User: The target is a bacterial pyridoxamine 5'-phosphate oxidase N-terminal domain-containing protein.

Target sequence: MKELFAFLAEHRAMHLATAGGGGPHAAALFYALDPRPFRLIFLSARETRHIQEILRDPRAAASVAFAGAEPREIRGAQLWGRVAAPRDATACLLRYLARFAEAGNYLPGDVLSHLWEFRVERARWIDNREGFGHRLEWSFPRGDGGDGPSGL

Starting binder sequence: MKDFKAEYLPKSVREKVEKFVDSSEELMKELGIKKLPRRITEILLLDFAEKTLGVAVEVVREAIKKSN

In silico complex, binder last:
């Protein structure tokens, strides 16, 4: 798990996959890591296709990858979870600005309506340096002890 | 956010706003953020006031003006 978080903190961009529009869609997005709770914080306007898709179906996947010069250098994170507007917007915006300080000079007055959290429910770490196809996997509770509204 | 003076707010909400400012400053310190743009500070204070305190945005906006 330490290697996964170190990798995510080192990188700045993810490819977020959404499926609420009848087929897969992917977008490249800058993100800031919050390790506790495990989430990727990003900014996006509601008018974008990926936000419109998560408003219909919040399920998403993300990929963060380093290809290196050779296949044995490939490392990456594959993440599954859900996107929502954060309940702790101040903490999320501060974490985003810690990663992307210059963004603070350009943010609109309604920036909090553009703030999203991708909460990670399952993660796969891939590290070919440890052997081709080397991978570790984790699952994370959804933040309410596993008894969400659908836990009926 | 340390420049904000909660004394310009009604006494009934002053402690909650001070706690919010203090916890935000602690997080900023942890993250290495020395200062926020003034507009970002205003956005965060107004959002806290609206969503957590239920006070009119104008009450907090006036306190922000008096703080700077």

All structures and outcomes here come from computed predictions, not from measurements.

The first step is E50H, in the binder's second helix, where E50 has no steady contact with the target. Would it disrupt binding?

Expert: No, it is predicted to enhance binding, and E50H enters the baseline. H50 makes no steady contact either, so the contacts do not explain the gain.

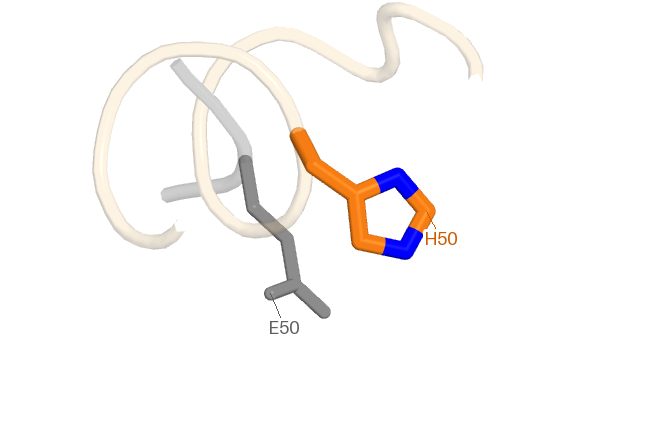
E50H, with no target residue near enough to draw; close-ups show old side chains in gray, new ones in orange and target residues in blue. Dashes in these pictures mark polar contacts in a single prediction; the discussion ignores those that don't recur across predictions.

User: Binder F20, in the first helix, rests on target T90, and binder loop residue P37 on target G104. F20L with P37D would impair recognition. True?

Expert: True, predicted recognition falls sharply, and no reliable pose emerges. Losing an aromatic ring or trading a rigid proline for a charge could each be responsible.

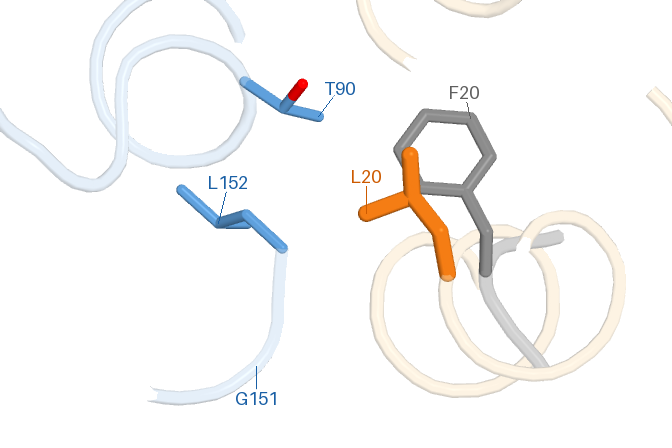
F20L with target T90, G151 and L152.

User: Binder S24, in the first helix, grazes target T90 and L94, while L45, in the second, has no steady contact. Is S24V with L45I favourable?

Expert: Yes, the prediction is favourable, and both join E50H in the baseline. V24 still only grazes those residues, I45 has no steady partner, and binder I43 loses target L112. Valine may suit the nonpolar surroundings of L94, but the contacts offer no clear explanation, and neither replacement can be credited alone.

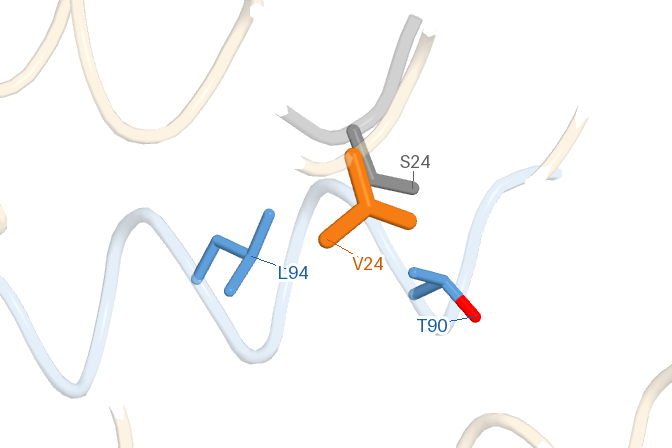
S24V with target T90 and L94.

User: Binder L31, in the first helix, lies against target L94, R95 and A98, and I33, in the following loop, against L94 and A98. Would L31F with I33N disrupt binding?

Expert: Yes, modelled binding is severely disrupted, leaving no trustworthy pose. A rigid ring and a polar amide may fit this patch less well than two aliphatic side chains.

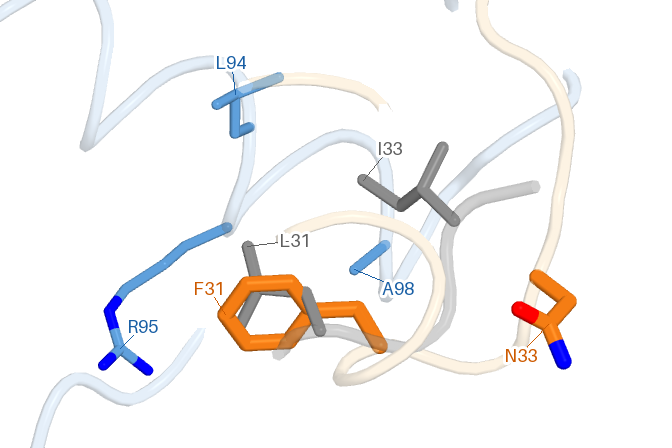
L31F and I33N with target L94, R95 and A98.

User: Binder P37 touches target G104, and I43, in the second helix, touches target G109 and V111. P37F with I43R would impair recognition. True?

Expert: True, it is predicted to suffer. F37 reaches G104 and N105, R43 hydrogen-bonds to the G109 backbone, and binder R39 gains a hydrogen bond to the G104 backbone. But position 43 lets go of V111, and binder I40 loses target L97 and G104. The new bonds apparently do not repay the lost packing.

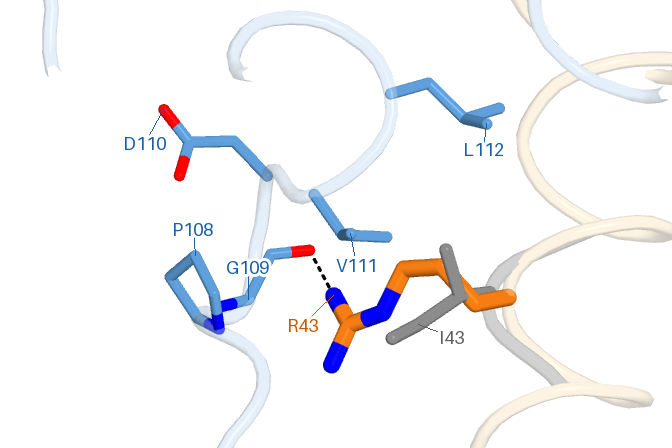
I43R with target P108, G109, D110, V111 and L112.

User: Is F20G with I33K favourable? Binder F20 sits on target T90, and I33 on target L94 and A98.

Expert: No, it is computed to be highly unfavourable, with no dependable pose. Glycine removes the side chain and can loosen a helix, while lysine brings charge to a nonpolar patch. Either could do the damage.

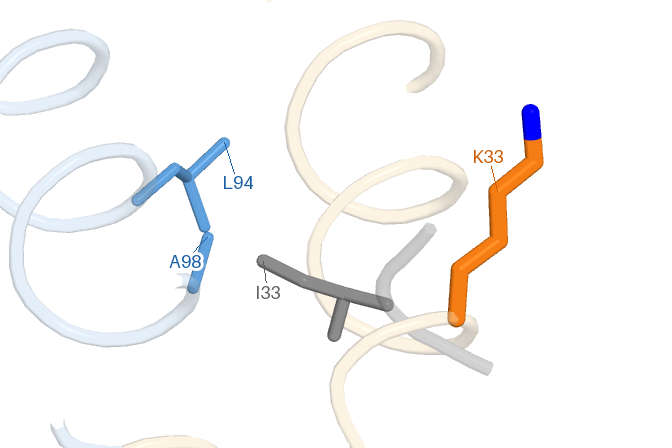
I33K laid onto the baseline's pose, with target L94 and A98.

User: Binder L44, in the second helix, nestles against target T90 and L112. Would L44N disrupt binding?

Expert: Yes, the predicted loss is large. N44 touches and hydrogen-bonds to T90 but leaves L112, which binder I43 picks up. Binder P37 loses target G104, and I40 loses L97 and G104. A hydrogen bond seems a poor substitute for leucine's nonpolar bulk here.

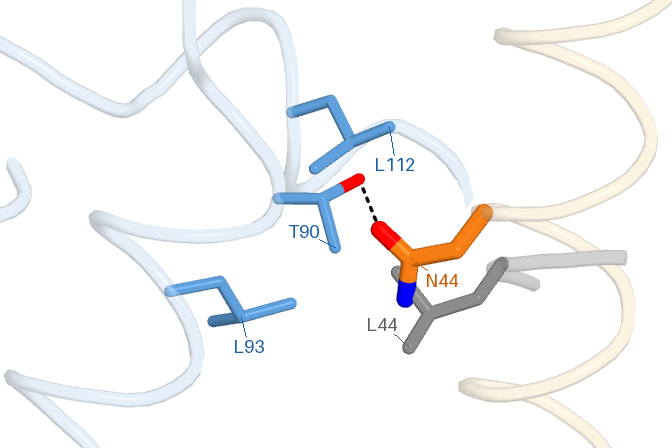
L44N with target T90, L93 and L112.

User: Binder L31 contacts target L94, R95 and A98, and I43 contacts target G109 and V111. L31W with I43M would impair recognition. True?

Expert: True, modelled recognition declines. W31 keeps L94 and R95 but not A98, and M43 trades G109 for L112. Binder V24 settles onto target L94 as M28 leaves it, and binder I40 loses target L97 and G104. The bulky tryptophan may shift the fit, though methionine could contribute.

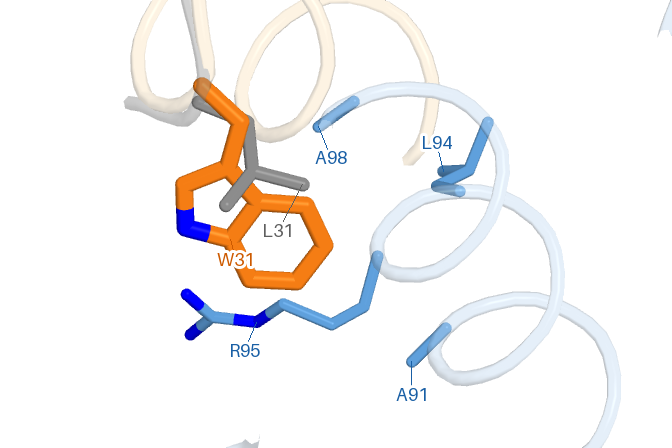
L31W with target A91, L94, R95 and A98.

User: Is L44A favourable, given that binder L44 touches target T90 and L112?

Expert: No, it is predicted to be unfavourable, though less so than L44N. A44 only brushes T90. Binder F20 moves from target T90 to G151, V24 meets target L152, and E30 forms a salt bridge with target R95, while M28 and P37 lose target L94 and G104. Alanine is probably too small to fill leucine's place, but avoids putting a polar group there.

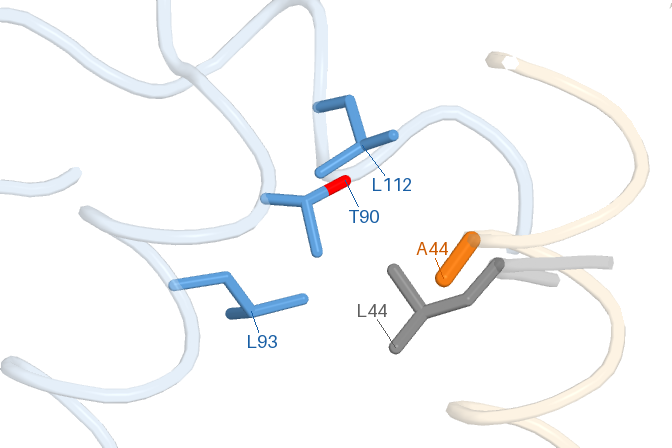
L44A with target T90, L93 and L112.

User: Binder R39, in the second helix, hydrogen-bonds to the backbone of target L107. Would R39K disrupt binding?

Expert: No, predicted binding looks undisturbed, and the baseline keeps R39. K39 makes the same bond, and binder I43 regains target L112. Either long, positive side chain can evidently serve as the donor.

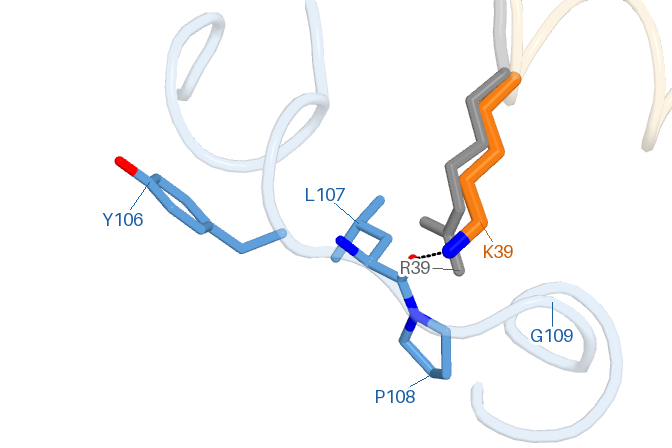
R39K with target Y106, L107, P108 and G109.

User: Binder I40, in the second helix, fits against target L97, G104 and L107. I40R would impair recognition. True?

Expert: True, it is expected to be badly impaired, and the binder cannot be placed with confidence. A long, charged side chain probably fits poorly between the two target leucines.

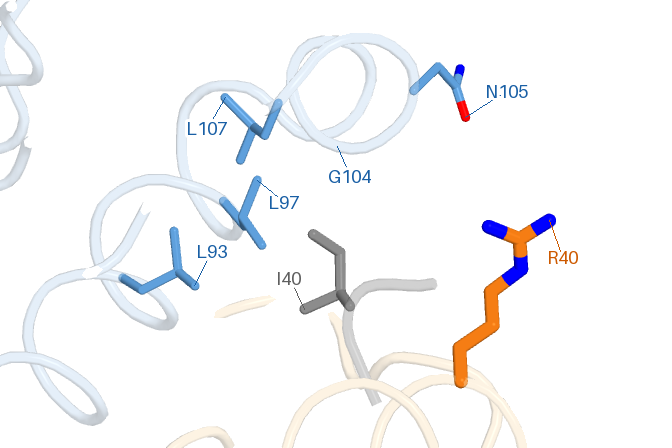
I40R laid onto the baseline's pose, with target L93, L97, G104, N105 and L107.

User: Binder I40 touches target L97, G104 and L107, and L44 touches target T90 and L112. Is I40W with L44T favourable?

Expert: No, the prediction is much worse. W40 keeps those partners and adds V111, but T44 holds only T90. Binder F20, V24 and E30 gain the same contacts as with L44A, while P37 loses target G104 and I43 loses V111. Tryptophan may crowd its neighbours, or threonine may be too small and polar.

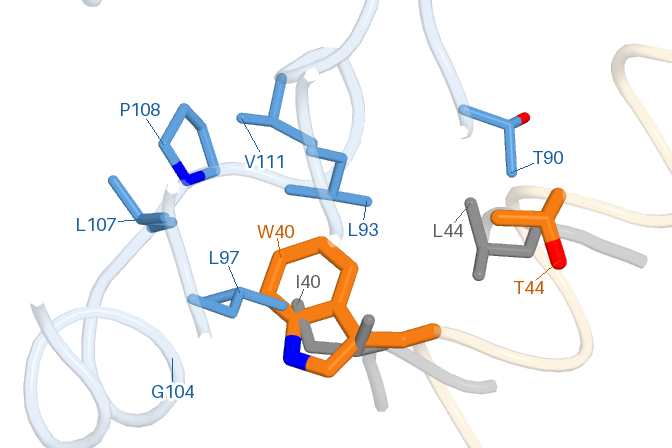
I40W and L44T with target T90, L93, L97, G104, L107, P108 and V111.

User: Binder loop residue L36 leans on target L94, and L44 on target T90 and L112. Would L36V with L44I disrupt binding?

Expert: Yes, predicted binding drops steeply, with no credible pose. Both replacements stay hydrophobic but branch closer to the backbone, suggesting that shape or reach matters at one or both positions.

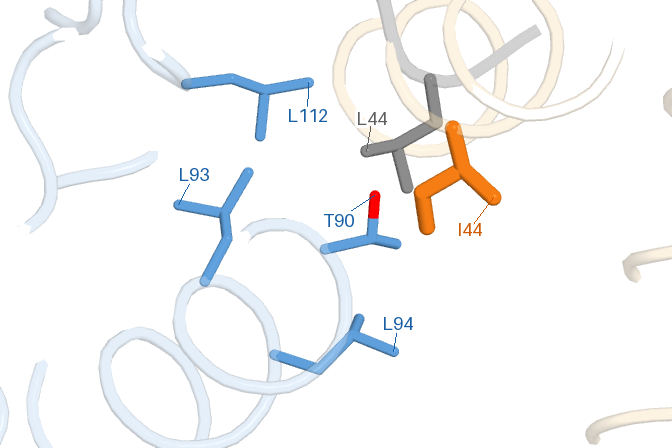
L44I with target T90, L93, L94 and L112.

User: Binder L31 covers target L94, R95 and A98. L31P would impair recognition. True?

Expert: True, the computed loss is large, and no pose is reliable. Proline lacks both leucine's reach and a backbone amide hydrogen, so it probably removes packing and distorts the helix.

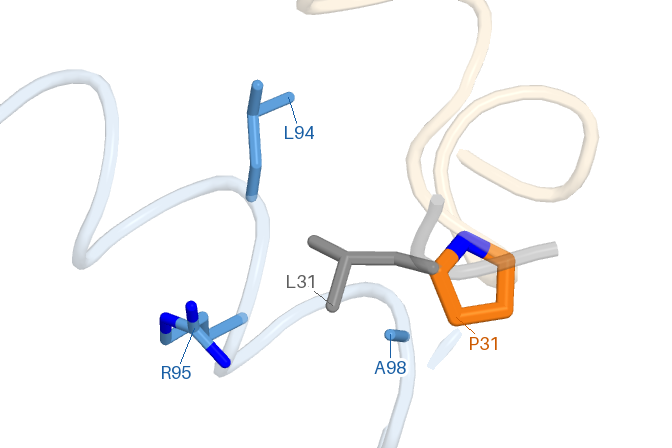
L31P laid onto the baseline's pose, with target L94, R95 and A98.

User: Binder F20 and P37 rest on target T90 and G104, respectively. Is F20E with P37S favourable?

Expert: No, it is predicted to be very unfavourable. E20 only skims T90, and S37 has no steady partner. Binder I40 loses target L107, although I43 gains L112. The polar replacements seem to give up nonpolar packing, but their shares cannot be separated.

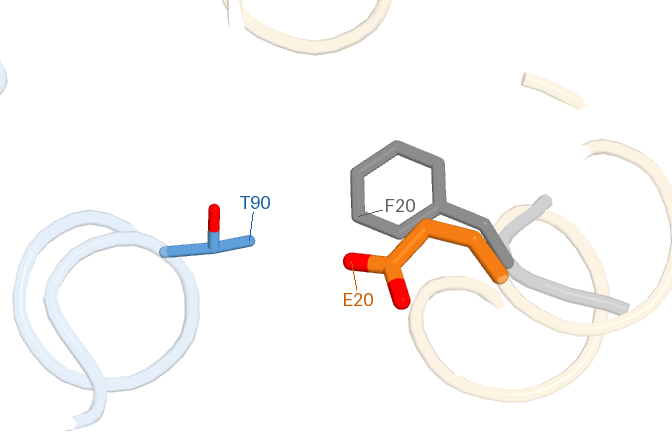
F20E with target T90.

User: Binder I33 presses against target L94 and A98. Would I33R disrupt binding?

Expert: Yes, modelled binding is greatly weakened. R33 hydrogen-bonds to the backbone of target L97 but abandons both original contacts, and binder P37 loses target G104. This position appears to need nonpolar packing, consistent with the pairs containing I33N and I33K.

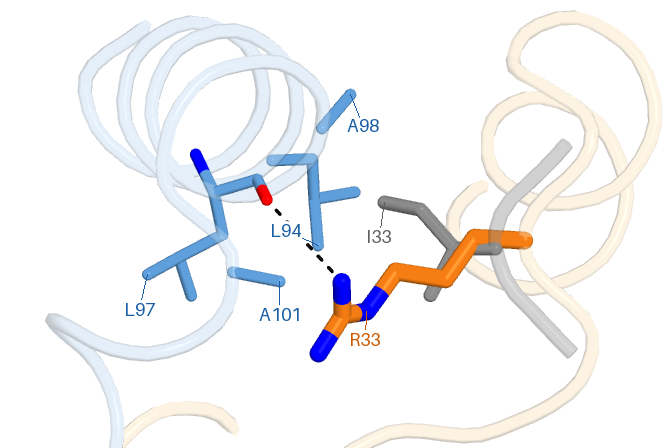
I33R with target L94, L97, A98 and A101.

User: Binder L36 touches target L94, and L44 touches target T90 and L112. L36Q with L44K would impair recognition. True?

Expert: True, predicted recognition is far poorer, with no convincing pose. Both replacements face target leucines with polar groups, which are probably costly to bury.

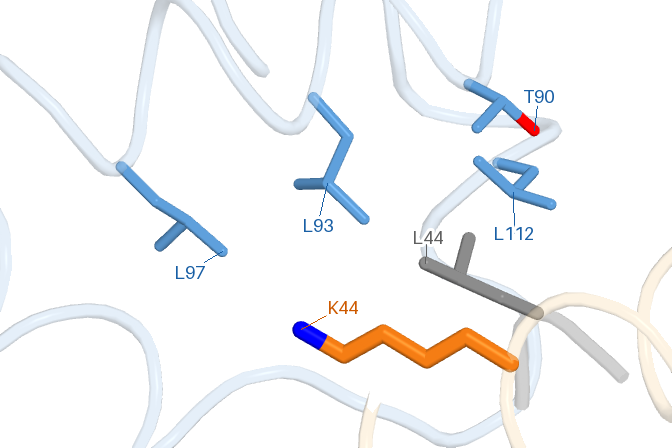
L44K laid onto the baseline's pose, with target T90, L93, L97 and L112.

User: Is I40H favourable, where binder I40 meets target L97, G104 and L107?

Expert: No, it is computed to be strongly unfavourable, and the pose is uncertain. A flat, polar ring probably cannot match isoleucine's compact hydrophobic fit.

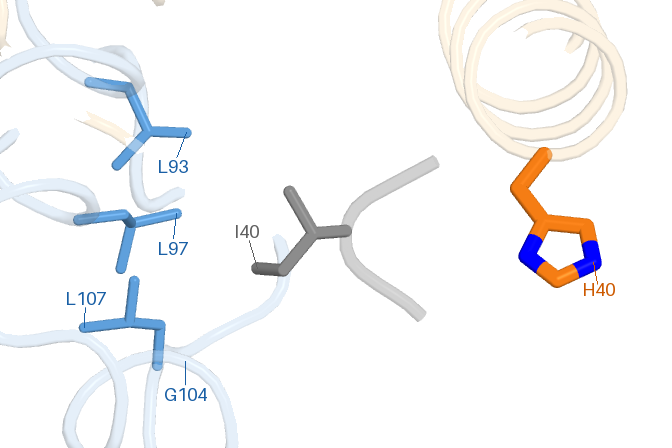
I40H laid onto the baseline's pose, with target L93, L97, G104 and L107.

User: Which design is best overall?

Expert: The baseline carrying S24V, L45I and E50H. It is predicted to bind far better than the start, with a confidently modelled interface.

Final binder sequence: MKDFKAEYLPKSVREKVEKFVDSVEELMKELGIKKLPRRITEILILDFAHKTLGVAVEVVREAIKKSN

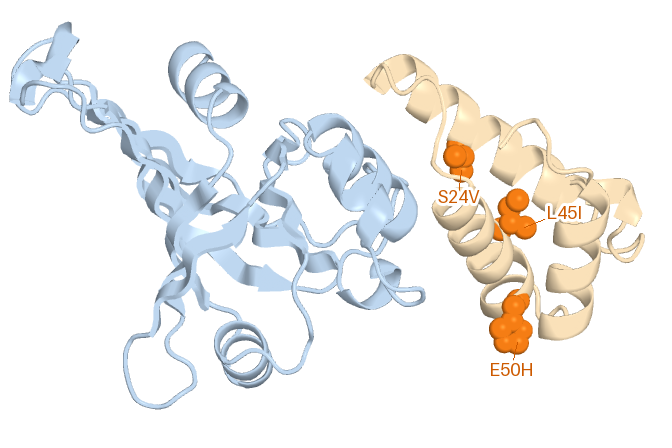
The final complex, with the target in pale blue, the binder in pale orange and side chains that differ from the start as orange spheres.

User: What does this target want from a binder?

Expert: The predictions favour close, mostly nonpolar packing. Binder L27, M28, L31, I33 and L36 gather around target L94. Binder I40 fits against target L97, G104 and L107, while L44 spans target T90 and L112. Single replacements support leucine at 31 and 44 and isoleucine at 33 and 40.

Binder F20, L36, P37 and I43 also look worth keeping as nonpolar contacts, though they change only in pairs. Binder L27, M28 and D47, which lies against target L112, are untested. Position 39 accepts arginine or lysine to hydrogen-bond to the target's L107 backbone.

The predicted gains come from positions with little or no direct contact. At the main contacts, the predictions favour avoiding polar or charged groups at 33, 40 and 44, a small side chain at 44, proline at 31 and, less certainly, large rings at 31 and 40. Above all, they favour keeping hydrophobic packing over trading it for a hydrogen bond.